# A minibinder for a Bacillales histidine phosphatase family protein

The target is a histidine phosphatase family protein from Bacillales.

Target sequence: MTTIAFIRHGETDWNIERRAQGCMDIPLNEQGIKQARALAERLRAEKWDAIYASPLSRAFKTAEAIQELTGLDIVPDDRLREISFGETEGTTEAERIERWGEDWIQLELGRETNELADIRWQEVLREIVQNHENQKVLIVTHGALLVRIYKSLLQDKTDKWYGLNNTSLSIFKLQDQNWSCELFNCQKHLEEANTI

Starting binder sequence: SNLTPAEEDAASRELISDYGGENFTLEEKLALLEELRVIYAQAKADGNTPEIQAAALAEMRKVLFDASVEKGQELSKDPLQ

The two are predicted to dock like this:
Amino acid sequence: MTTIAFIRHGETDWNIERRAQGCMDIPLNEQGIKQARALAERLRAEKWDAIYASPLSRAFKTAEAIQELTGLDIVPDDRLREISFGETEGTTEAERIERWGEDWIQLELGRETNELADIRWQEVLREIVQNHENQKVLIVTHGALLVRIYKSLLQDKTDKWYGLNNTSLSIFKLQDQNWSCELFNCQKHLEEANTI
Amino acid sequence: SNLTPAEEDAASRELISDYGGENFTLEEKLALLEELRVIYAQAKADGNTPEIQAAALAEMRKVLFDASVEKGQELSKDPLQ
Repeated sequence: MTTIAFIRHGETDWNIERRAQGCMDIPLNEQGIKQARALAERLRAEKWDAIYASPLSRAFKTAEAIQELTGLDIVPDDRLREISFGETEGTTEAERIERWGEDWIQLELGRETNELADIRWQEVLREIVQNHENQKVLIVTHGALLVRIYKSLLQDKTDKWYGLNNTSLSIFKLQDQNWSCELFNCQKHLEEANTI
Repeated sequence: SNLTPAEEDAASRELISDYGGENFTLEEKLALLEELRVIYAQAKADGNTPEIQAAALAEMRKVLFDASVEKGQELSKDPLQ
């Protein structure tokens, strides 16, 4: 049985502004750094075997907070980068509507296709699972890519969008060629204000 | 295992937290707790064997996963986030 813990990177200023990031290298903001540290404190309580991360700084810096407390080396992998949003990178929805109209999402504005994104994340996940049999692996990546991964592992063919929190933790287990989700979009490490 | 009602409620609150519980209002959490109580009660009525307990847990996770996805759609529908 192999366990994969998927993590969305910490907050950036462009998350607050609702500005598309894609392949642009936007750093964590102060809150994102605090989130990454809180996540690392949570994760140090368990034994992990490896860390893989997107090389984009917001994801890599989130992984570095975990490395500081676990001592695990980070394996960067370009196939874990966010989906490229092409010409929409750097824009808010209001700006996209103003520039391309309300139907902008139907235009091919250079966005990486789902097919191309699926090829690269499936390749890297297959390699990780093969190299970490019966191990617990951390993967730090990005929101749009994670939605592709989760829908595939859960065989969800709907058009539903999975809104993921910054530093969310989701745990999937592979047993007998079947994936199951035991933890989804969890941010319990940030919960100090929600103790009811 | 055979949990008391208090242990079931504690396990349910932990499970809700495991599926993005910070995104739910108090009213939503209470409604989810009641849904999970119904699943526990049905498992007991069905004999509460280890196999029935495992199926009940899988049903609880499905309920919470679906709730978490629906909540995420309410908070953000922008596919570029």

All structures and binding outcomes here are predicted from modeled complexes, not measured.

## Glu22Arg and Leu80Pro

With arginine in place of Glu22 and proline in place of Leu80, the binder is far less likely to bind, by the model. In the parent sequence, loop residue Leu80 rests against the target's Ala20, Phe85, Arg96 and Trp104. Proline is shorter and restricts the backbone, so it may suit this largely hydrophobic patch poorly. The mutant cannot be placed reliably, however, leaving each edit's share unknown. Neither is kept.

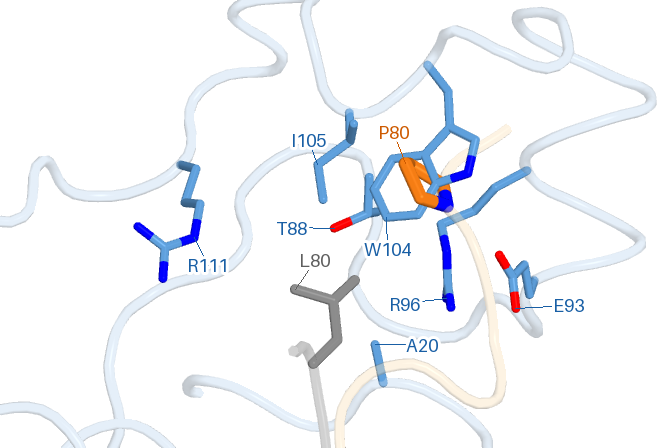
Proline (orange) in place of Leu80 (gray), overlaid on the parent's pose, with target residues including Ala20, Arg96 and Trp104 in blue. Throughout, dashed lines are the polar contacts of just the one model drawn; the text follows the consensus of the predictions, so the two can differ.

## Tyr19Arg and Glu22Gly

Arginine in place of Tyr19 and glycine in place of Glu22 are predicted to be strongly deleterious. The binder's Tyr19 lies against target Glu182 and Phe184 and hydrogen-bonds to the Cys181 backbone. Losing that ring while making its loop more flexible could undo the fit, though the mutant's position is too uncertain to confirm this. The parent sequence stands.

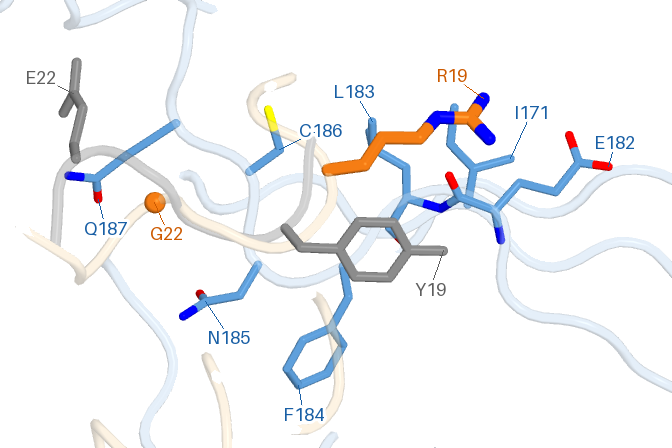
Arginine in place of Tyr19 and glycine in place of Glu22, overlaid on the parent's pose near target Glu182, Phe184 and Gln187.

## Asp18Phe and Glu22Arg

The mutant with phenylalanine in place of Asp18 and arginine in place of Glu22 ranks lower and is dropped. Asp18, in binder helix 1, makes a salt bridge to target Lys188 and a backbone hydrogen bond to Phe184. Phenylalanine still packs but makes neither bond, and binder Glu14 also loses its bridge to Lys188. These losses probably outweigh any relief of repulsion between position 22 and target Glu191.

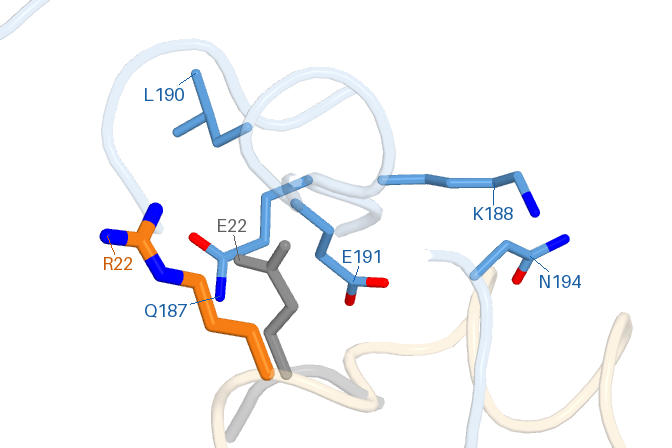
Arginine in place of Glu22, with target Gln187, Leu190 and Glu191.

## Tyr19Phe and Phe65Met

Phenylalanine in place of Tyr19 and methionine in place of Phe65 are predicted to stabilize the complex. Phe19 gives up the hydrogen bond to target Cys181 but adds Leu183 to its contacts with Glu182 and Phe184. In helix 3, Met65 keeps target Leu154 and Phe184 while exchanging Tyr162 for Cys181. The tyrosine hydroxyl appears dispensable, although either edit could supply the gain. Both enter the parent sequence.

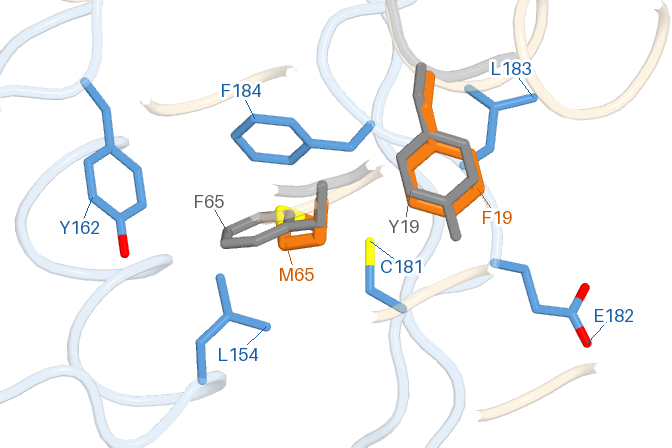
Phenylalanine in place of Tyr19 and methionine in place of Phe65, with target Leu154, Leu183 and Phe184.

## Glu22Gln and Leu26Arg

For glutamine in place of Glu22 and arginine in place of Leu26, the predicted effect is positive. Glutamine removes a negative charge beside target Glu191 and hydrogen-bonds to Asn165 and the backbones of Asn185 and Gln187. Its amide can donate hydrogen bonds, as a carboxylate cannot. Binder Ser17 and Asn23 gain bonds to target Glu191 and Asn165, respectively, while position 26 in helix 2 loses contact with target Ile196. The new network is a plausible cause, though the edits are not separated. Both carry forward.

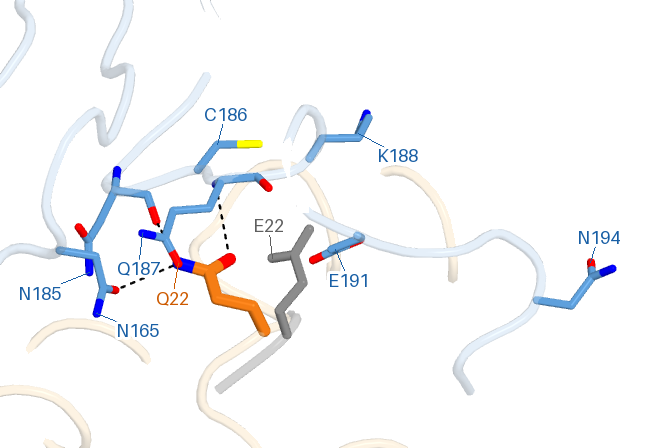
Glutamine in place of Glu22, with target Asn165, Asn185, Gln187 and Glu191.

## Glu14Ile and Leu75Gln

Isoleucine in place of Glu14, with glutamine in place of Leu75, ranks far below the parent sequence. Isoleucine cannot maintain the salt bridge from helix 1 to target Lys188, and binder Ser17 loses its hydrogen bond too. Position 75 only grazes target Arg18 with either side chain, so the lost charge pair is the more evident explanation. Both edits are discarded.

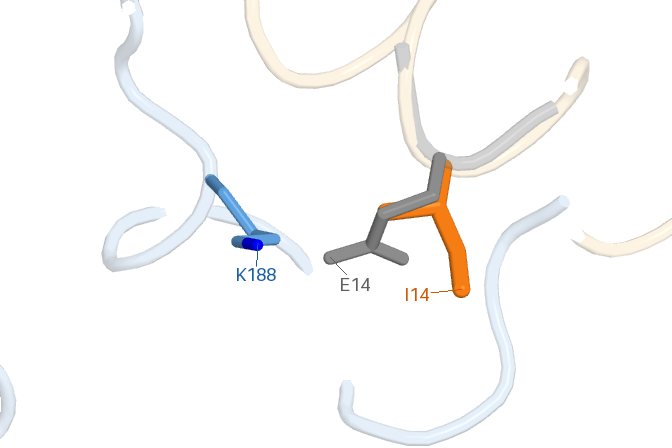
Isoleucine in place of Glu14, with target Lys188.

## Arg13Glu and Asp78Ser

Glutamate in place of Arg13 and serine in place of Asp78 are predicted to destabilize the complex and are not retained. Position 13 loses its packing against target Ile196. In the binder's tail, serine forfeits the salt bridge to target Arg96 and merely brushes Trp161. Aspartate may therefore be useful here despite the like charge of nearby target Glu93.

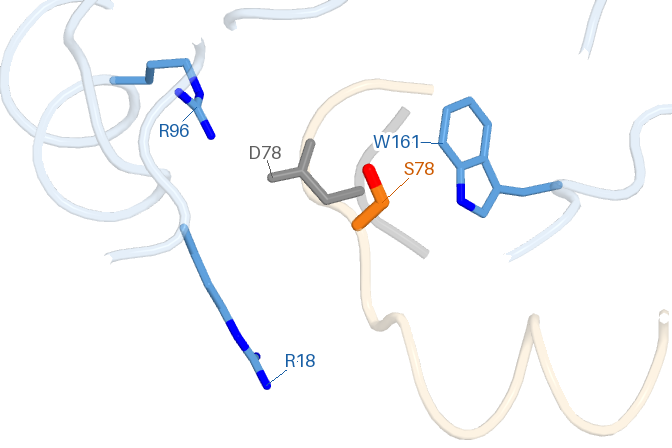
Serine in place of Asp78, with target Arg18, Arg96 and Trp161.

## Arg13Pro, Arg61Lys and Asp78Leu

Proline in place of Arg13, lysine in place of Arg61 and leucine in place of Asp78 have a large negative predicted effect. Lys61 forms a salt bridge to target Glu182, but Leu78 loses the one to target Arg96 and finds no lasting partner. Proline, lacking a backbone amide hydrogen, may also disturb helix 1. The parent sequence is unchanged.

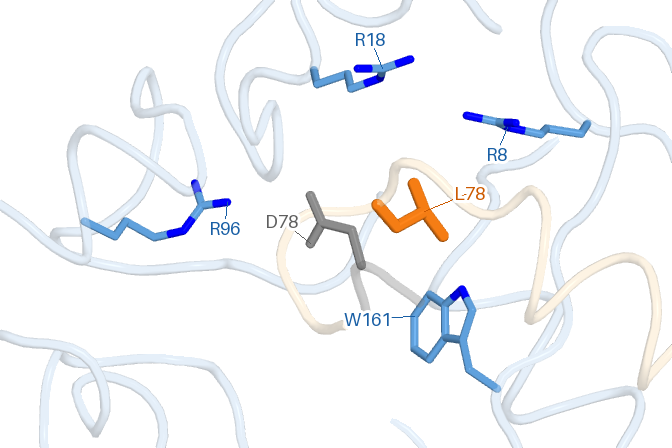
Leucine in place of Asp78, with target Arg8, Arg18, Arg96 and Trp161.

## Glu14Asn, Glu70Lys and Gln81Asn

A mutant carrying asparagine in place of Glu14, lysine in place of Glu70 and asparagine in place of Gln81 is less likely to bind, by the model. Asn14 reduces the salt bridge with target Lys188 to a hydrogen bond. The shorter Asn81 loses hydrogen bonds to target Arg8 and Arg19, while position 70 has no persistent contact either way. Weaker polar anchoring at both sites may explain the result, and the edits are dropped.

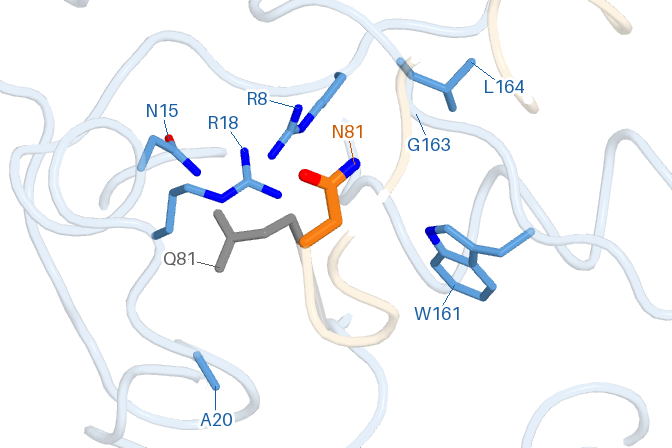
Asparagine in place of Gln81, with target Arg8, Asn15 and Arg18.

## Glu14Asp, Phe19Thr and Arg61His

Aspartate in place of Glu14, threonine in place of Phe19 and histidine in place of Arg61 are predicted to be severely deleterious. Asp14 keeps the charge but loses target Lys188, perhaps for lack of reach. Threonine surrenders nearly all the ring's packing along the target strand from Cys181 to Phe184, and His61 disengages from target Glu182. Any of these losses could matter, and no edit is kept.

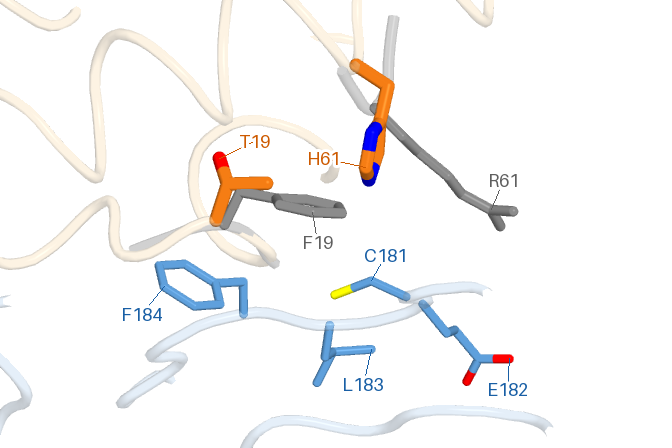
Threonine in place of Phe19 and histidine in place of Arg61, with target Cys181 through Phe184.

## Gln22Met and Met65Ser

With methionine in place of Gln22 and serine in place of Met65, the design ranks lower. Met22 still lies against target Gln187 and Glu191 but lacks glutamine's hydrogen bonds. Ser65, small and polar, no longer reaches target Leu154, Cys181 or Phe184. Each site seems to receive chemistry better suited to the other, and the parent sequence stays.

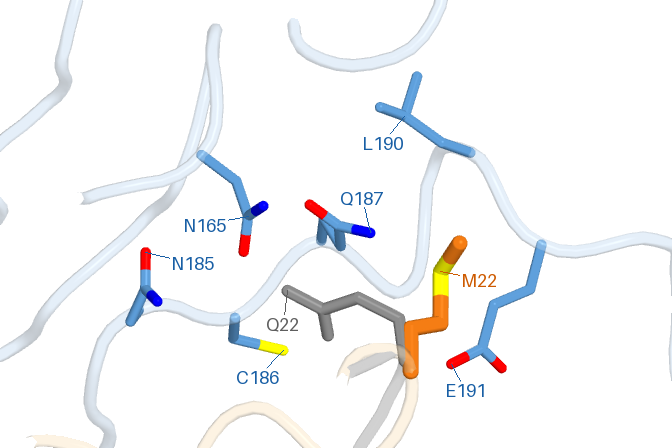
Methionine in place of Gln22, with target Asn165, Gln187 and Glu191.

## Tyr40Arg, Met65Phe and Ser76Asn

Arginine in place of Tyr40, phenylalanine in place of Met65 and asparagine in place of Ser76 are predicted to be beneficial, and all three are adopted. The restored Phe65 regains target Tyr162 alongside Leu154 and Phe184, plausibly a good setting for an aromatic ring. Position 40 makes no sustained contact, and Asn76 only skims target Arg18 and Trp161. Because exchanges in both directions at position 65 accompany gains, phenylalanine's advantage over methionine remains unproven.

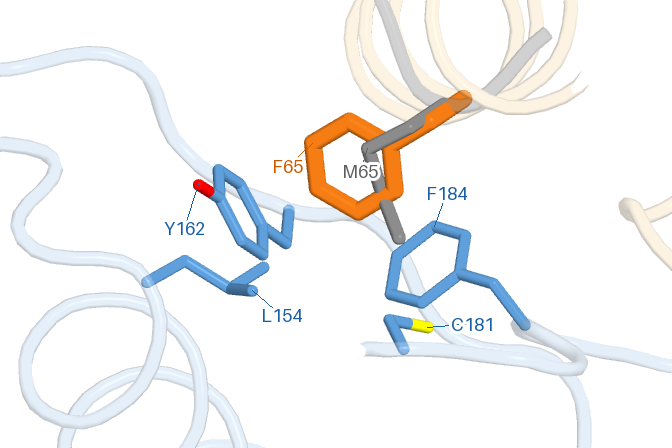
Phenylalanine in place of Met65, with target Leu154, Tyr162, Cys181 and Phe184.

## Gly20Trp, Asn23Gln and Arg61Tyr

Tryptophan in place of Gly20, glutamine in place of Asn23 and tyrosine in place of Arg61 are predicted to destabilize the complex greatly. Binder positions 18 and 20 both lose their backbone hydrogen bonds to target Phe184, and Gln22 loses part of its network. A bulky indole probably prevents the close approach that glycine allows. Gln23 keeps the bond to target Asn165, but Tyr61 cannot form the parent's salt bridge with target Glu182. The mutant is set aside.

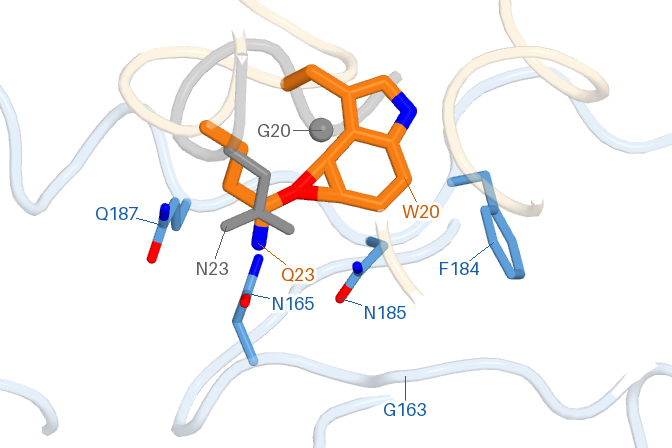
Tryptophan in place of Gly20 and glutamine in place of Asn23, with target Gly163, Asn165 and Phe184.

## Asp18Thr, Phe65Met and Ser68Lys

Threonine in place of Asp18, methionine in place of Phe65 and lysine in place of Ser68 make binding much less likely, by the model. No dependable arrangement emerges to show why. Methionine is tolerated in an earlier parent, so suspicion falls on removing an acidic partner of target Lys188 and on putting a long, charged side chain where Ser68 meets target Phe184. None carries forward.

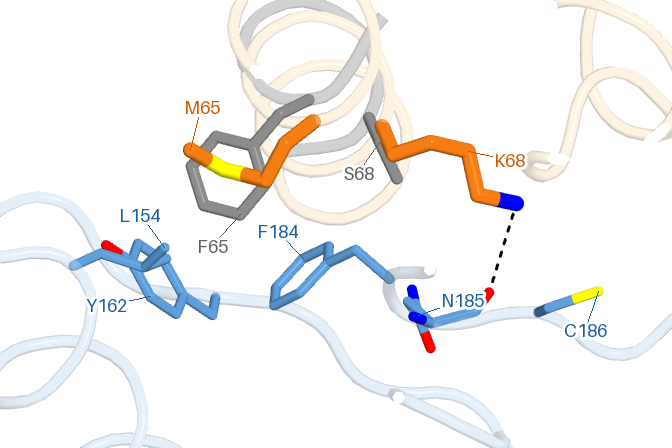
Methionine in place of Phe65 and lysine in place of Ser68, with target Leu154, Tyr162 and Phe184.

## Phe19Trp and Val69Lys

The mutant with tryptophan in place of Phe19 and lysine in place of Val69 ranks far lower and is discarded. Trp19 still covers the target strand, and Lys69 gains a salt bridge to target Asp156 while leaving Phe184. Elsewhere, binder Gln22 loses its bonds to target Asn165 and Asn185, and binder Arg61 loses its salt bridge. The larger side chains may shift the interface enough to break these links.

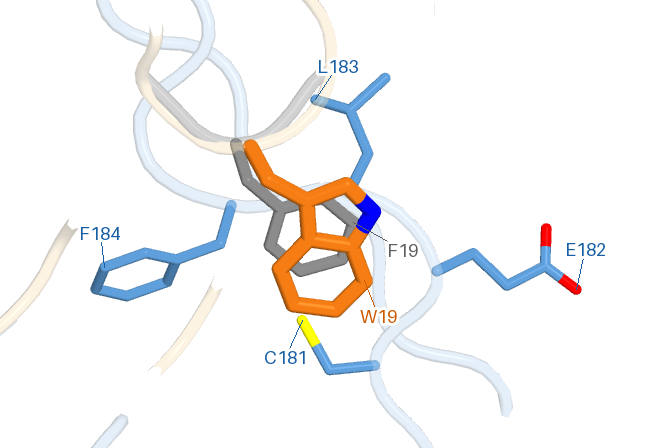
Tryptophan in place of Phe19, with target Cys181 through Phe184.

## What the target wants from a binder

The best design ranks far higher than the start. It carries phenylalanine in place of Tyr19, glutamine in place of Glu22, arginine in place of both Leu26 and Tyr40, and asparagine in place of Ser76, and its interface is predicted with confidence.

Final binder sequence: SNLTPAEEDAASRELISDFGGQNFTREEKLALLEELRVIRAQAKADGNTPEIQAAALAEMRKVLFDASVEKGQELNKDPLQ

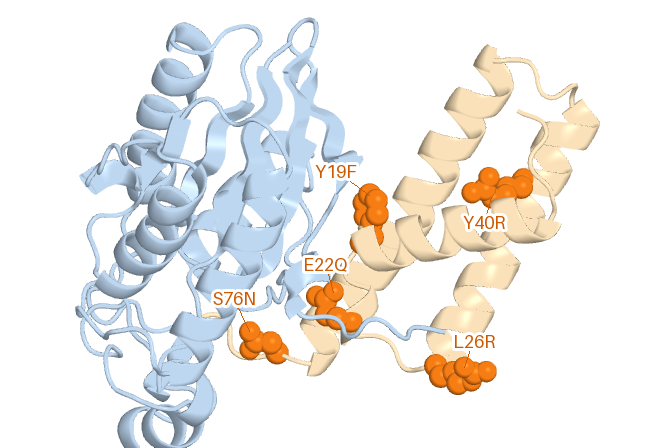
The final complex, with the target pale blue, the binder pale orange and side chains that differ from the start as orange spheres.

Since every mutant combines edits, preferences at single positions are inferences. The predictions favor close packing around target Phe184, with phenylalanine at binder position 19, phenylalanine or methionine at 65, and compact, uncharged residues at 68 and 69. Beside this core, they favor glycine at 20 for backbone pairing and a neutral amide at 22 for hydrogen bonding.

Charge pairing appears to support the core: binder Glu14 and Asp18 meet target Lys188, and binder Arg61 meets target Glu182. In the tail, the predictions favor Asp78 opposite target Arg96, a hydrophobic Leu80 against target Phe85 and Trp104, and Gln81 near target Arg8. They disfavor removing the paired acids, introducing proline at 13 or 80, putting small polar residues at 19 or 65, and crowding target Phe184 with tryptophan or lysine.